# Changing an antibody's interface with CutA

An aspartate in a loop of the divalent-cation tolerance protein CutA, from the Terrabacteria group, offers an antibody both a negative charge and a stretch of backbone for hydrogen bonding. The site around it includes a proline, aromatic rings, more acidic residues and a lysine.

The target sequence is: MGHLQVIVSIDSREGAERIARALVEARLVACFQVLGPMRSIYRWKGEIEQADEWLCLAKTTTERFDELRERLVVLHPYDNPEIIATPIVAGHADYLQWITTETAPTVRS

The starting antibody Fv is: VH: QVQLVESGGGVVQPGRSLRLSCAASGFVVELQRMHWVRQTPDRGLEWVAIIEAGEGKKFYADSVKGRFTISRDNYKNTLYLQMNSLRAEDTAVYFCAREFRFGPHWIGIAYWGQGTLVTVSS VL: DIQMTQSPSTLSASVGDRVTITCRASQSISNELAWYQQKPGKAPKLLIYKASFLHTGVPSRFSGSGSGTEFTLTISGLQPDDFVTYYCLQDYNLFTFGQGTKVEIK

Modelled complex:
Amino acid sequence: MGHLQVIVSIDSREGAERIARALVEARLVACFQVLGPMRSIYRWKGEIEQADEWLCLAKTTTERFDELRERLVVLHPYDNPEIIATPIVAGHADYLQWITTETAPTVRS
Amino acid sequence: QVQLVESGGGVVQPGRSLRLSCAASGFVVELQRMHWVRQTPDRGLEWVAIIEAGEGKKFYADSVKGRFTISRDNYKNTLYLQMNSLRAEDTAVYFCAREFRFGPHWIGIAYWGQGTLVTVSS
Amino acid sequence: DIQMTQSPSTLSASVGDRVTITCRASQSISNELAWYQQKPGKAPKLLIYKASFLHTGVPSRFSGSGSGTEFTLTISGLQPDDFVTYYCLQDYNLFTFGQGTKVEIK
Repeated sequence: MGHLQVIVSIDSREGAERIARALVEARLVACFQVLGPMRSIYRWKGEIEQADEWLCLAKTTTERFDELRERLVVLHPYDNPEIIATPIVAGHADYLQWITTETAPTVRS
Repeated sequence: QVQLVESGGGVVQPGRSLRLSCAASGFVVELQRMHWVRQTPDRGLEWVAIIEAGEGKKFYADSVKGRFTISRDNYKNTLYLQMNSLRAEDTAVYFCAREFRFGPHWIGIAYWGQGTLVTVSS
Repeated sequence: DIQMTQSPSTLSASVGDRVTITCRASQSISNELAWYQQKPGKAPKLLIYKASFLHTGVPSRFSGSGSGTEFTLTISGLQPDDFVTYYCLQDYNLFTFGQGTKVEIK
């Protein structure tokens, strides 16, 4: 079971928090941390541009990532959103287990 | 995937009212800039109205100002156009449309529904 | 309101031709102009935004230029699917479409 930190950026704190609640409720992430504002500096159409954005860090599993990405594309206001994952190669065992537990799909019998 | 499906078109007499609906899927209507655009064979494309993302500030073409109201239901993820005091010149195919957004940049109207026909005749 | 005058109204050409369509604004609109293609029975498709930038997935045979009051769409090497109608749109102050240009096969 692999654990992932997923990076998302967005143009508003309110949008970030709306996404966070929806994803936690859907058990697609164990948490979704909202940091900001941050200043994004980037090249756009030959010019260096800047914007204020919020950086979001989510904790999930490799098994949940495809569904998480699909839900993020719907919830996110950008048509080309930053949604990238990095592997969590080590962590506090109880914390890693918490990520696994809180992202396990609900099962009915 | 982004889908927009208009409904509510039909034949009405001048002076009457009609409400168009646009069911959206694949995105959150509240977060987008949403438009109504209409088209006739003779006059081509004509922009009608916009509702802005977030708080939903509204703007209208002069030809419909005071008669048409754009709105949305964020729970149903649906856009509306209330058309009052209809005139013969309002006869057109009405498109629901959404702007494309690349990062923080609004690019322009890029997603369109199939259109719904409104015919105003006596 | 800003008025957009598009010319010509109809243009006859052959596959492989290079054609140019012009839009003029009644006042300066900086680079706030888009170009749309529309096939019969279909919704419009965004080609060019901000006068000169290709929208995602648009073939490079389409190009746009201009600023201020005069703008052009150029199609280099017309393909069979290009014999359709084109509209400009200003979005500097609200939104105004041009009257359209129908490109017909000669």

Every structure here is a computer model of the complex, and every outcome is predicted from it, not measured. Antibody residues carry H: or L: for the heavy or light chain and are numbered sequentially along each; target residues have no prefix.

At the start, CDR-H3 meets that aspartate, D79, and reaches D11, Y42 and W44. CDR-H1 lies against L75 and P77, and the light chain touches K45. Each variant is made from, and compared with, the best design so far, called the template.

1. H:F27G removes a CDR-H1 ring that only grazes V74, and H:F102Y adds a hydroxyl to a CDR-H3 ring resting against W44 and N80. Predicted affinity is lower, and the template stays. Both positions keep their contacts, and H:E30 gains a salt bridge to R18, so the contacts do not explain the loss. Glycine may loosen CDR-H1, but this variant cannot separate the changes.

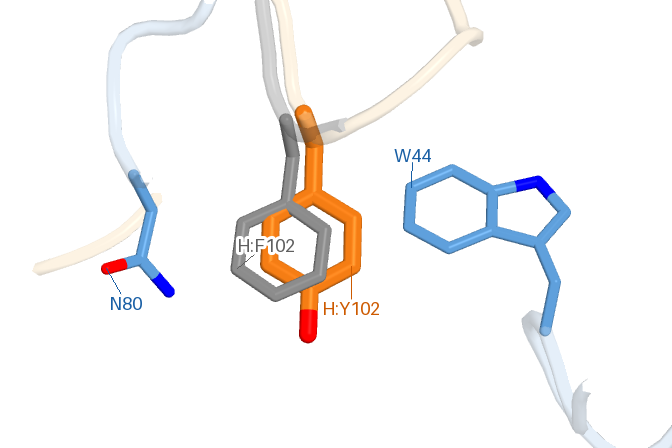
H:F102Y beside W44 and N80, with the old side chain in gray, the new one in orange and target residues in blue. The close-ups each come from a single predicted structure, whose polar contacts are dashed; the text counts only contacts that most of the models share.

2. H:G26S gives a small side chain to a CDR-H1 glycine at the fringe of V73 and V74. The change is predicted to be neutral and is not kept. Serine makes the same marginal contact, apparently finding no partner for its hydroxyl.

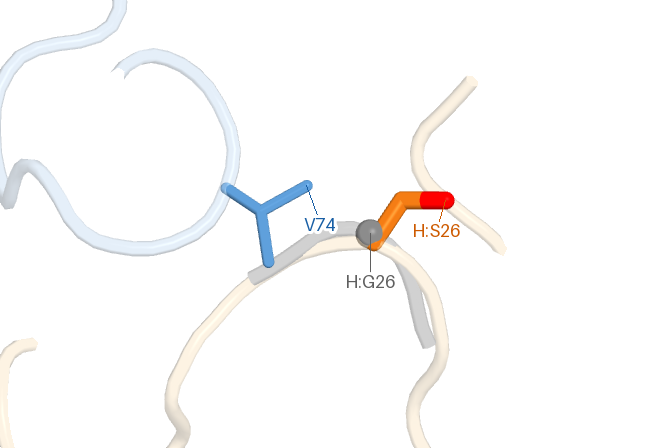
H:G26S near V74.

3. H:Q32F replaces a CDR-H1 glutamine that hydrogen-bonds to the backbone of P77. The modelled interaction gets stronger, and this variant becomes the template. Phenylalanine gives up that bond and lies against P77, while H:Y111 loses its contacts with D79. Aromatic rings pair well with proline, which may outweigh the lost contacts in this setting.

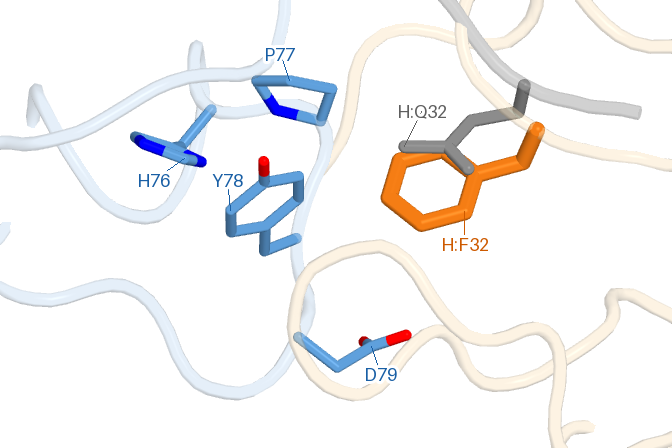
H:Q32F with H76, P77, Y78 and D79.

4. H:F102Y now comes alone, at the ring touching W44 and N80. Predicted affinity is about the same, so phenylalanine stays. Tyrosine keeps those contacts and adds a hydrogen bond to N80, which may only repay the cost of taking the hydroxyl out of water. This points to H:F27G as the likelier problem in variant 1.

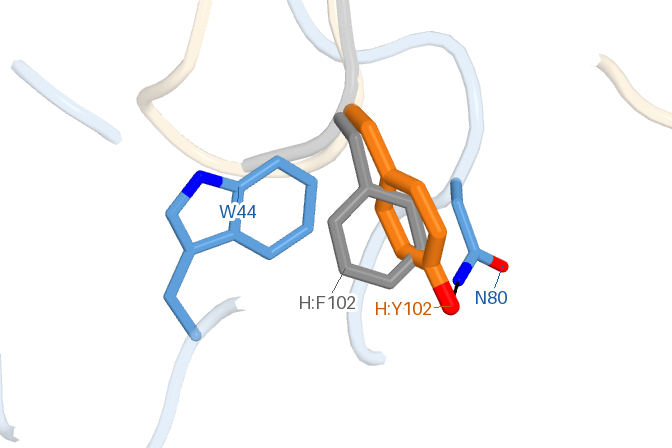
H:F102Y next to W44 and N80.

5. H:F32Y puts a hydroxyl on the ring that rests against P77. By the model, this variant is less likely to bind, and it is dropped. Tyrosine still touches P77 and adds hydrogen bonds to the backbones of H76 and Y78, so the contacts alone suggest no loss. Perhaps fitting the hydroxyl there costs more in desolvation or strain than the bonds return.

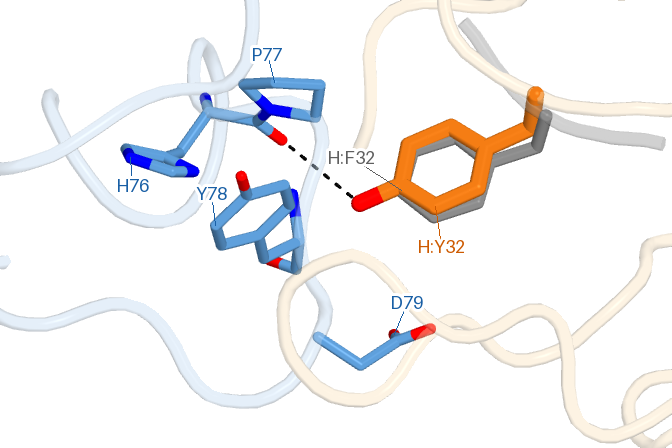
H:F32Y with the target loop from H76 to D79.

6. H:P104V and H:H105E alter neighbours in CDR-H3. The proline touches Y42 and A51; the histidine hydrogen-bonds to Y42 and W44 and lies against both and E49. The pair is predicted to be deleterious and is discarded. Valine additionally reaches E53 and Y78, but glutamate loses the bond to W44 and brings its negative charge close to E49. Repulsion is a plausible cause.

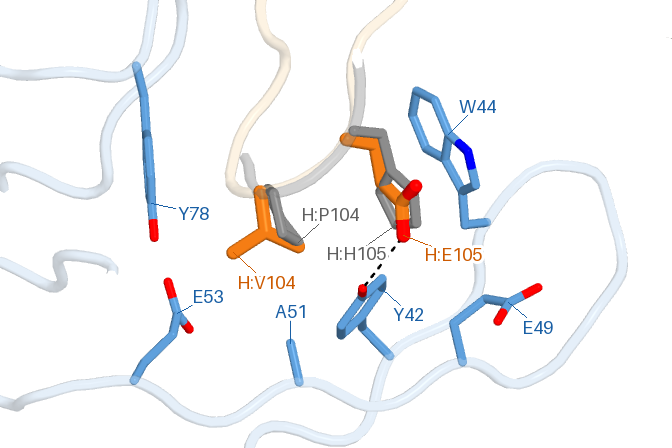
H:P104V and H:H105E among Y42, W44, E49, A51, E53 and Y78.

7. H:L31S, H:R98H and L:F53W come together. The CDR-H1 leucine contacts R18 and P77, the CDR-H3 arginine forms a salt bridge with D79, and the CDR-L2 phenylalanine leans on K45. Predicted affinity is far lower, and the template stands. The model cannot place this antibody reliably, so there are no new contacts to read. Histidine, shorter and mostly uncharged, would probably lose the bridge to D79, though the other changes may contribute.

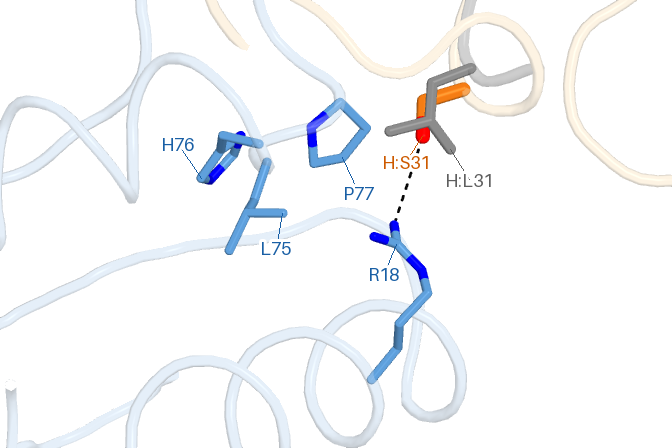
H:L31S with R18, L75, H76 and P77.

8. H:F32K replaces the ring on P77, H:H105N the histidine among Y42, W44 and E49, and L:F53Y the ring beside K45. The modelled interaction gets weaker, and none is kept. Lysine touches P77, bonds to its backbone and bridges to D79; tyrosine stays on K45; and H:V28, H:L31 and H:R101 gain contacts. Asparagine, however, loses the bond to W44 and the contact with E49. Giving up the rings at H:32 and H:105 may cost more than the additions bring.

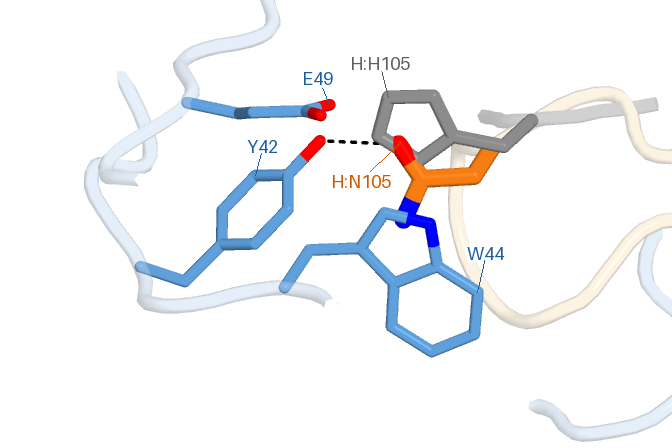
H:H105N beside Y42, W44 and E49.

9. H:L31V shortens the leucine touching R18 and P77. In CDR-H3, H:F100Y alters the ring against D79, and H:G103R replaces a glycine that just brushes Y78. Predicted affinity is higher, and all three changes enter the template. Valine keeps only P77, and tyrosine stays against D79. Arginine lies along Y42 and Y78 and forms a salt bridge with E53. Nearby, H:H105 trades its hydrogen bond to Y42 for one to E49, H:F102 leaves N80, and H:P104 leaves Y42. Arginine seems the likeliest source of the gain, since a long cation suits an aromatic, acidic patch, but it is not tested alone.

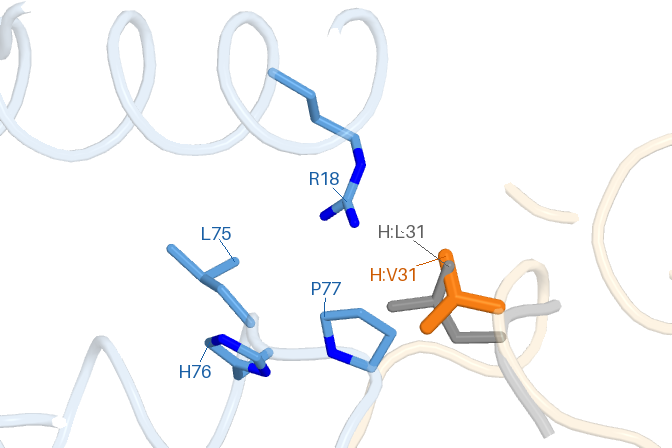
H:L31V with R18, L75, H76 and P77.

10. H:V31L restores leucine where valine touches P77. By the model, binding is about as likely as before, and valine remains. Leucine regains R18, while H:P104 slips off A51. Either aliphatic side chain seems to serve, suggesting that the gain in variant 9 comes from CDR-H3.

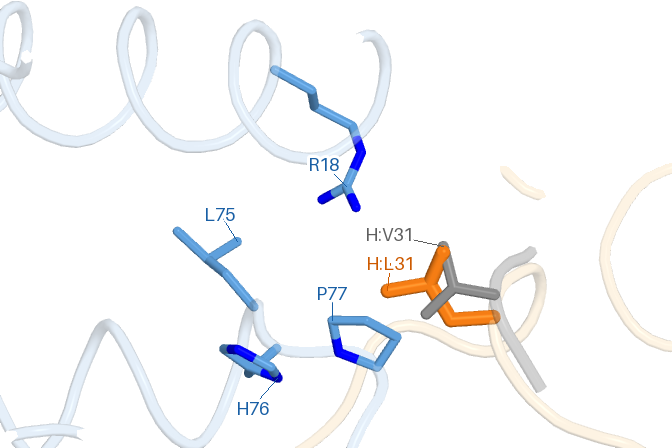
H:V31L near R18 and P77.

11. H:V31Y enlarges the valine on P77. H:R101F replaces a CDR-H3 arginine that bridges to D11, lies against Y78 and hydrogen-bonds through its backbone to D79. The pair is predicted to be strongly deleterious and is rejected. No dependable arrangement of the complex emerges. Phenylalanine cannot form the salt bridge to D11, which may unseat the loop, although crowding by the tyrosine could also matter.

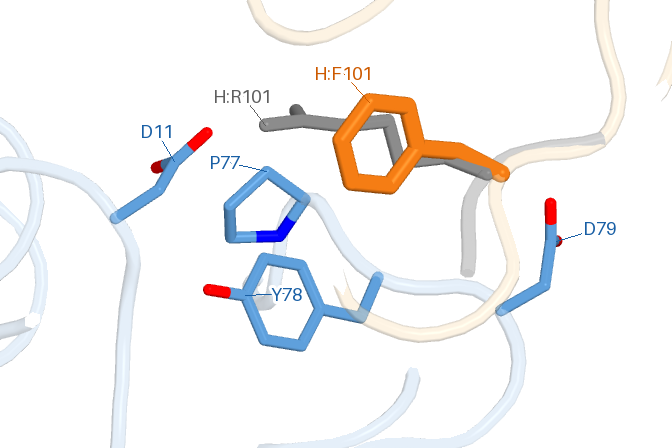
H:R101F with D11, P77, Y78 and D79.

12. H:P104V, this time alone, replaces the proline touching A51. The modelled interaction is essentially unchanged, and proline stays. Valine also touches A51, while H:H105 shifts its hydrogen bond from E49 back to Y42. This tolerance makes H:H105E the likelier liability in variant 6, though the template has changed since.

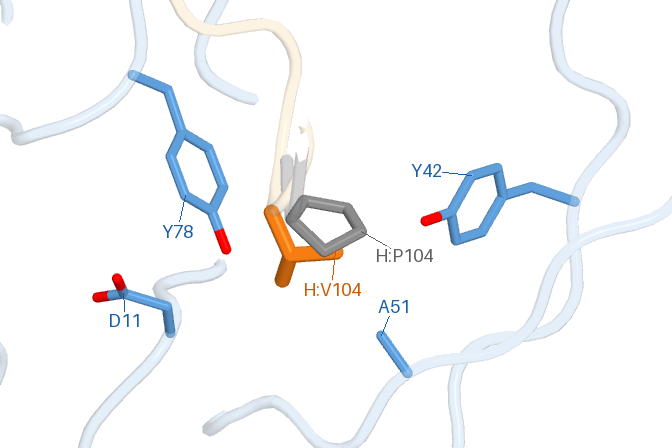
H:P104V with D11, Y42, A51 and Y78.

13. L:Y49D replaces a framework tyrosine that touches W44 and K45 and hydrogen-bonds to the latter. L:K50Q replaces a CDR-L2 lysine with no lasting target contact. The variant is more likely to bind, by the model, and becomes the template. Aspartate forms a salt bridge with K45, and glutamine hydrogen-bonds to it. Adding an acid and removing a positive charge probably both suit the target lysine, but their shares are unknown.

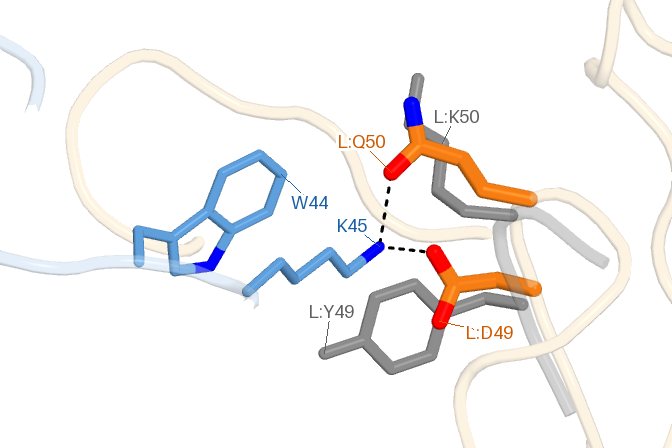
L:Y49D and L:K50Q beside W44 and K45.

14. H:F32Q returns the ring on P77 to the original glutamine. Predicted affinity holds roughly level, so phenylalanine is retained. Glutamine again bonds to the P77 backbone, H:Y111 regains contact with D79, H:R101 settles against D11, and H:H105 bonds to Y42 instead of E49. The ring's advantage in variant 3 apparently depends on the rest of the interface.

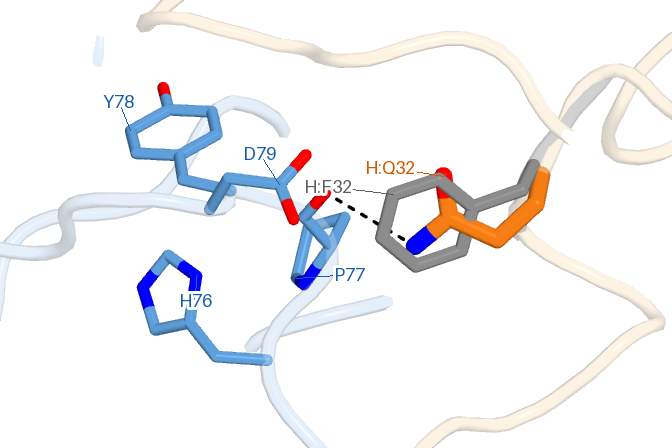
H:F32Q with H76, P77, Y78 and D79.

15. H:G54D puts an acid in CDR-H2, at a glycine that makes no consistent contact with the target. It is predicted to be neutral and is left out. Aspartate finds no partner either, presumably because it lies too far away.

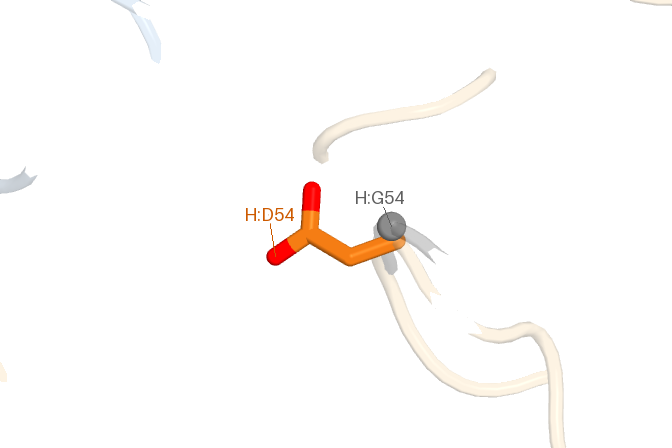
H:G54D, with no target residue close enough to draw.

16. H:R98I, H:Y100W and H:Y111F change CDR-H3 around D79, which the arginine bridges to, H:Y100 rests against and H:Y111 skims. The modelled interaction gets much weaker, and the template is kept. Neither isoleucine nor phenylalanine holds a target contact, while tryptophan touches Y78 and D79. H:R101 shifts toward P77, losing Y78 and a backbone hydrogen bond to D79; H:V28 leaves L75, and H:V2 meets V74. The lost salt bridge is a likely cause, echoing variant 7, but the bulky tryptophan may also displace the loop.

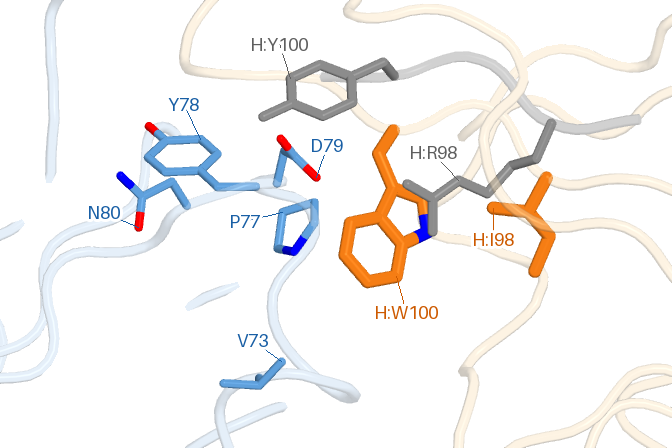
H:R98I and H:Y100W with V73, P77, Y78, D79 and N80.

The best design is variant 13, which carries H:L31V, H:Q32F, H:F100Y, H:G103R, L:Y49D and L:K50Q. Its predicted affinity is far higher than that of the starting antibody, and its interface is modelled with confidence.

Its sequence is: VH: QVQLVESGGGVVQPGRSLRLSCAASGFVVEVFRMHWVRQTPDRGLEWVAIIEAGEGKKFYADSVKGRFTISRDNYKNTLYLQMNSLRAEDTAVYFCAREYRFRPHWIGIAYWGQGTLVTVSS VL: DIQMTQSPSTLSASVGDRVTITCRASQSISNELAWYQQKPGKAPKLLIDQASFLHTGVPSRFSGSGSGTEFTLTISGLQPDDFVTYYCLQDYNLFTFGQGTKVEIK

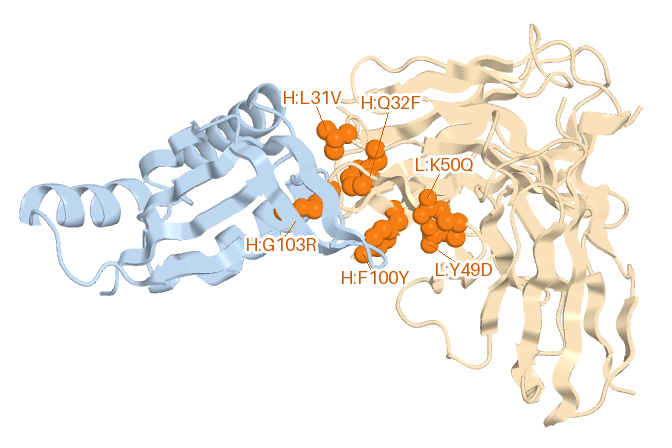
The whole final complex, with the target in pale blue, the antibody in pale orange and side chains that differ from the start as orange spheres.

Against this site, the predictions favor a positively charged CDR-H3 that meets the target's acids: H:R98 at D79, H:R101 at D11, and H:R103 at E53, alongside Y42 and Y78. Around these, the best design holds a ring at H:100 against D79 and covers W44 with H:F102, H:H105 and H:I107. At P77, the predictions favor valine or leucine at H:31 and phenylalanine at H:32, with glutamine about equal in the final setting. At K45, they favor an acid at L:49 together with a neutral polar side chain at L:50.

The predictions argue most against replacing H:R98 or H:R101: every large loss involves one of them, though always alongside other changes. They also disfavor tyrosine at H:32 and, less certainly, glycine at H:27 and an acid at H:105 beside E49. Extra hydrogen bonds alone are no promise of higher predicted affinity.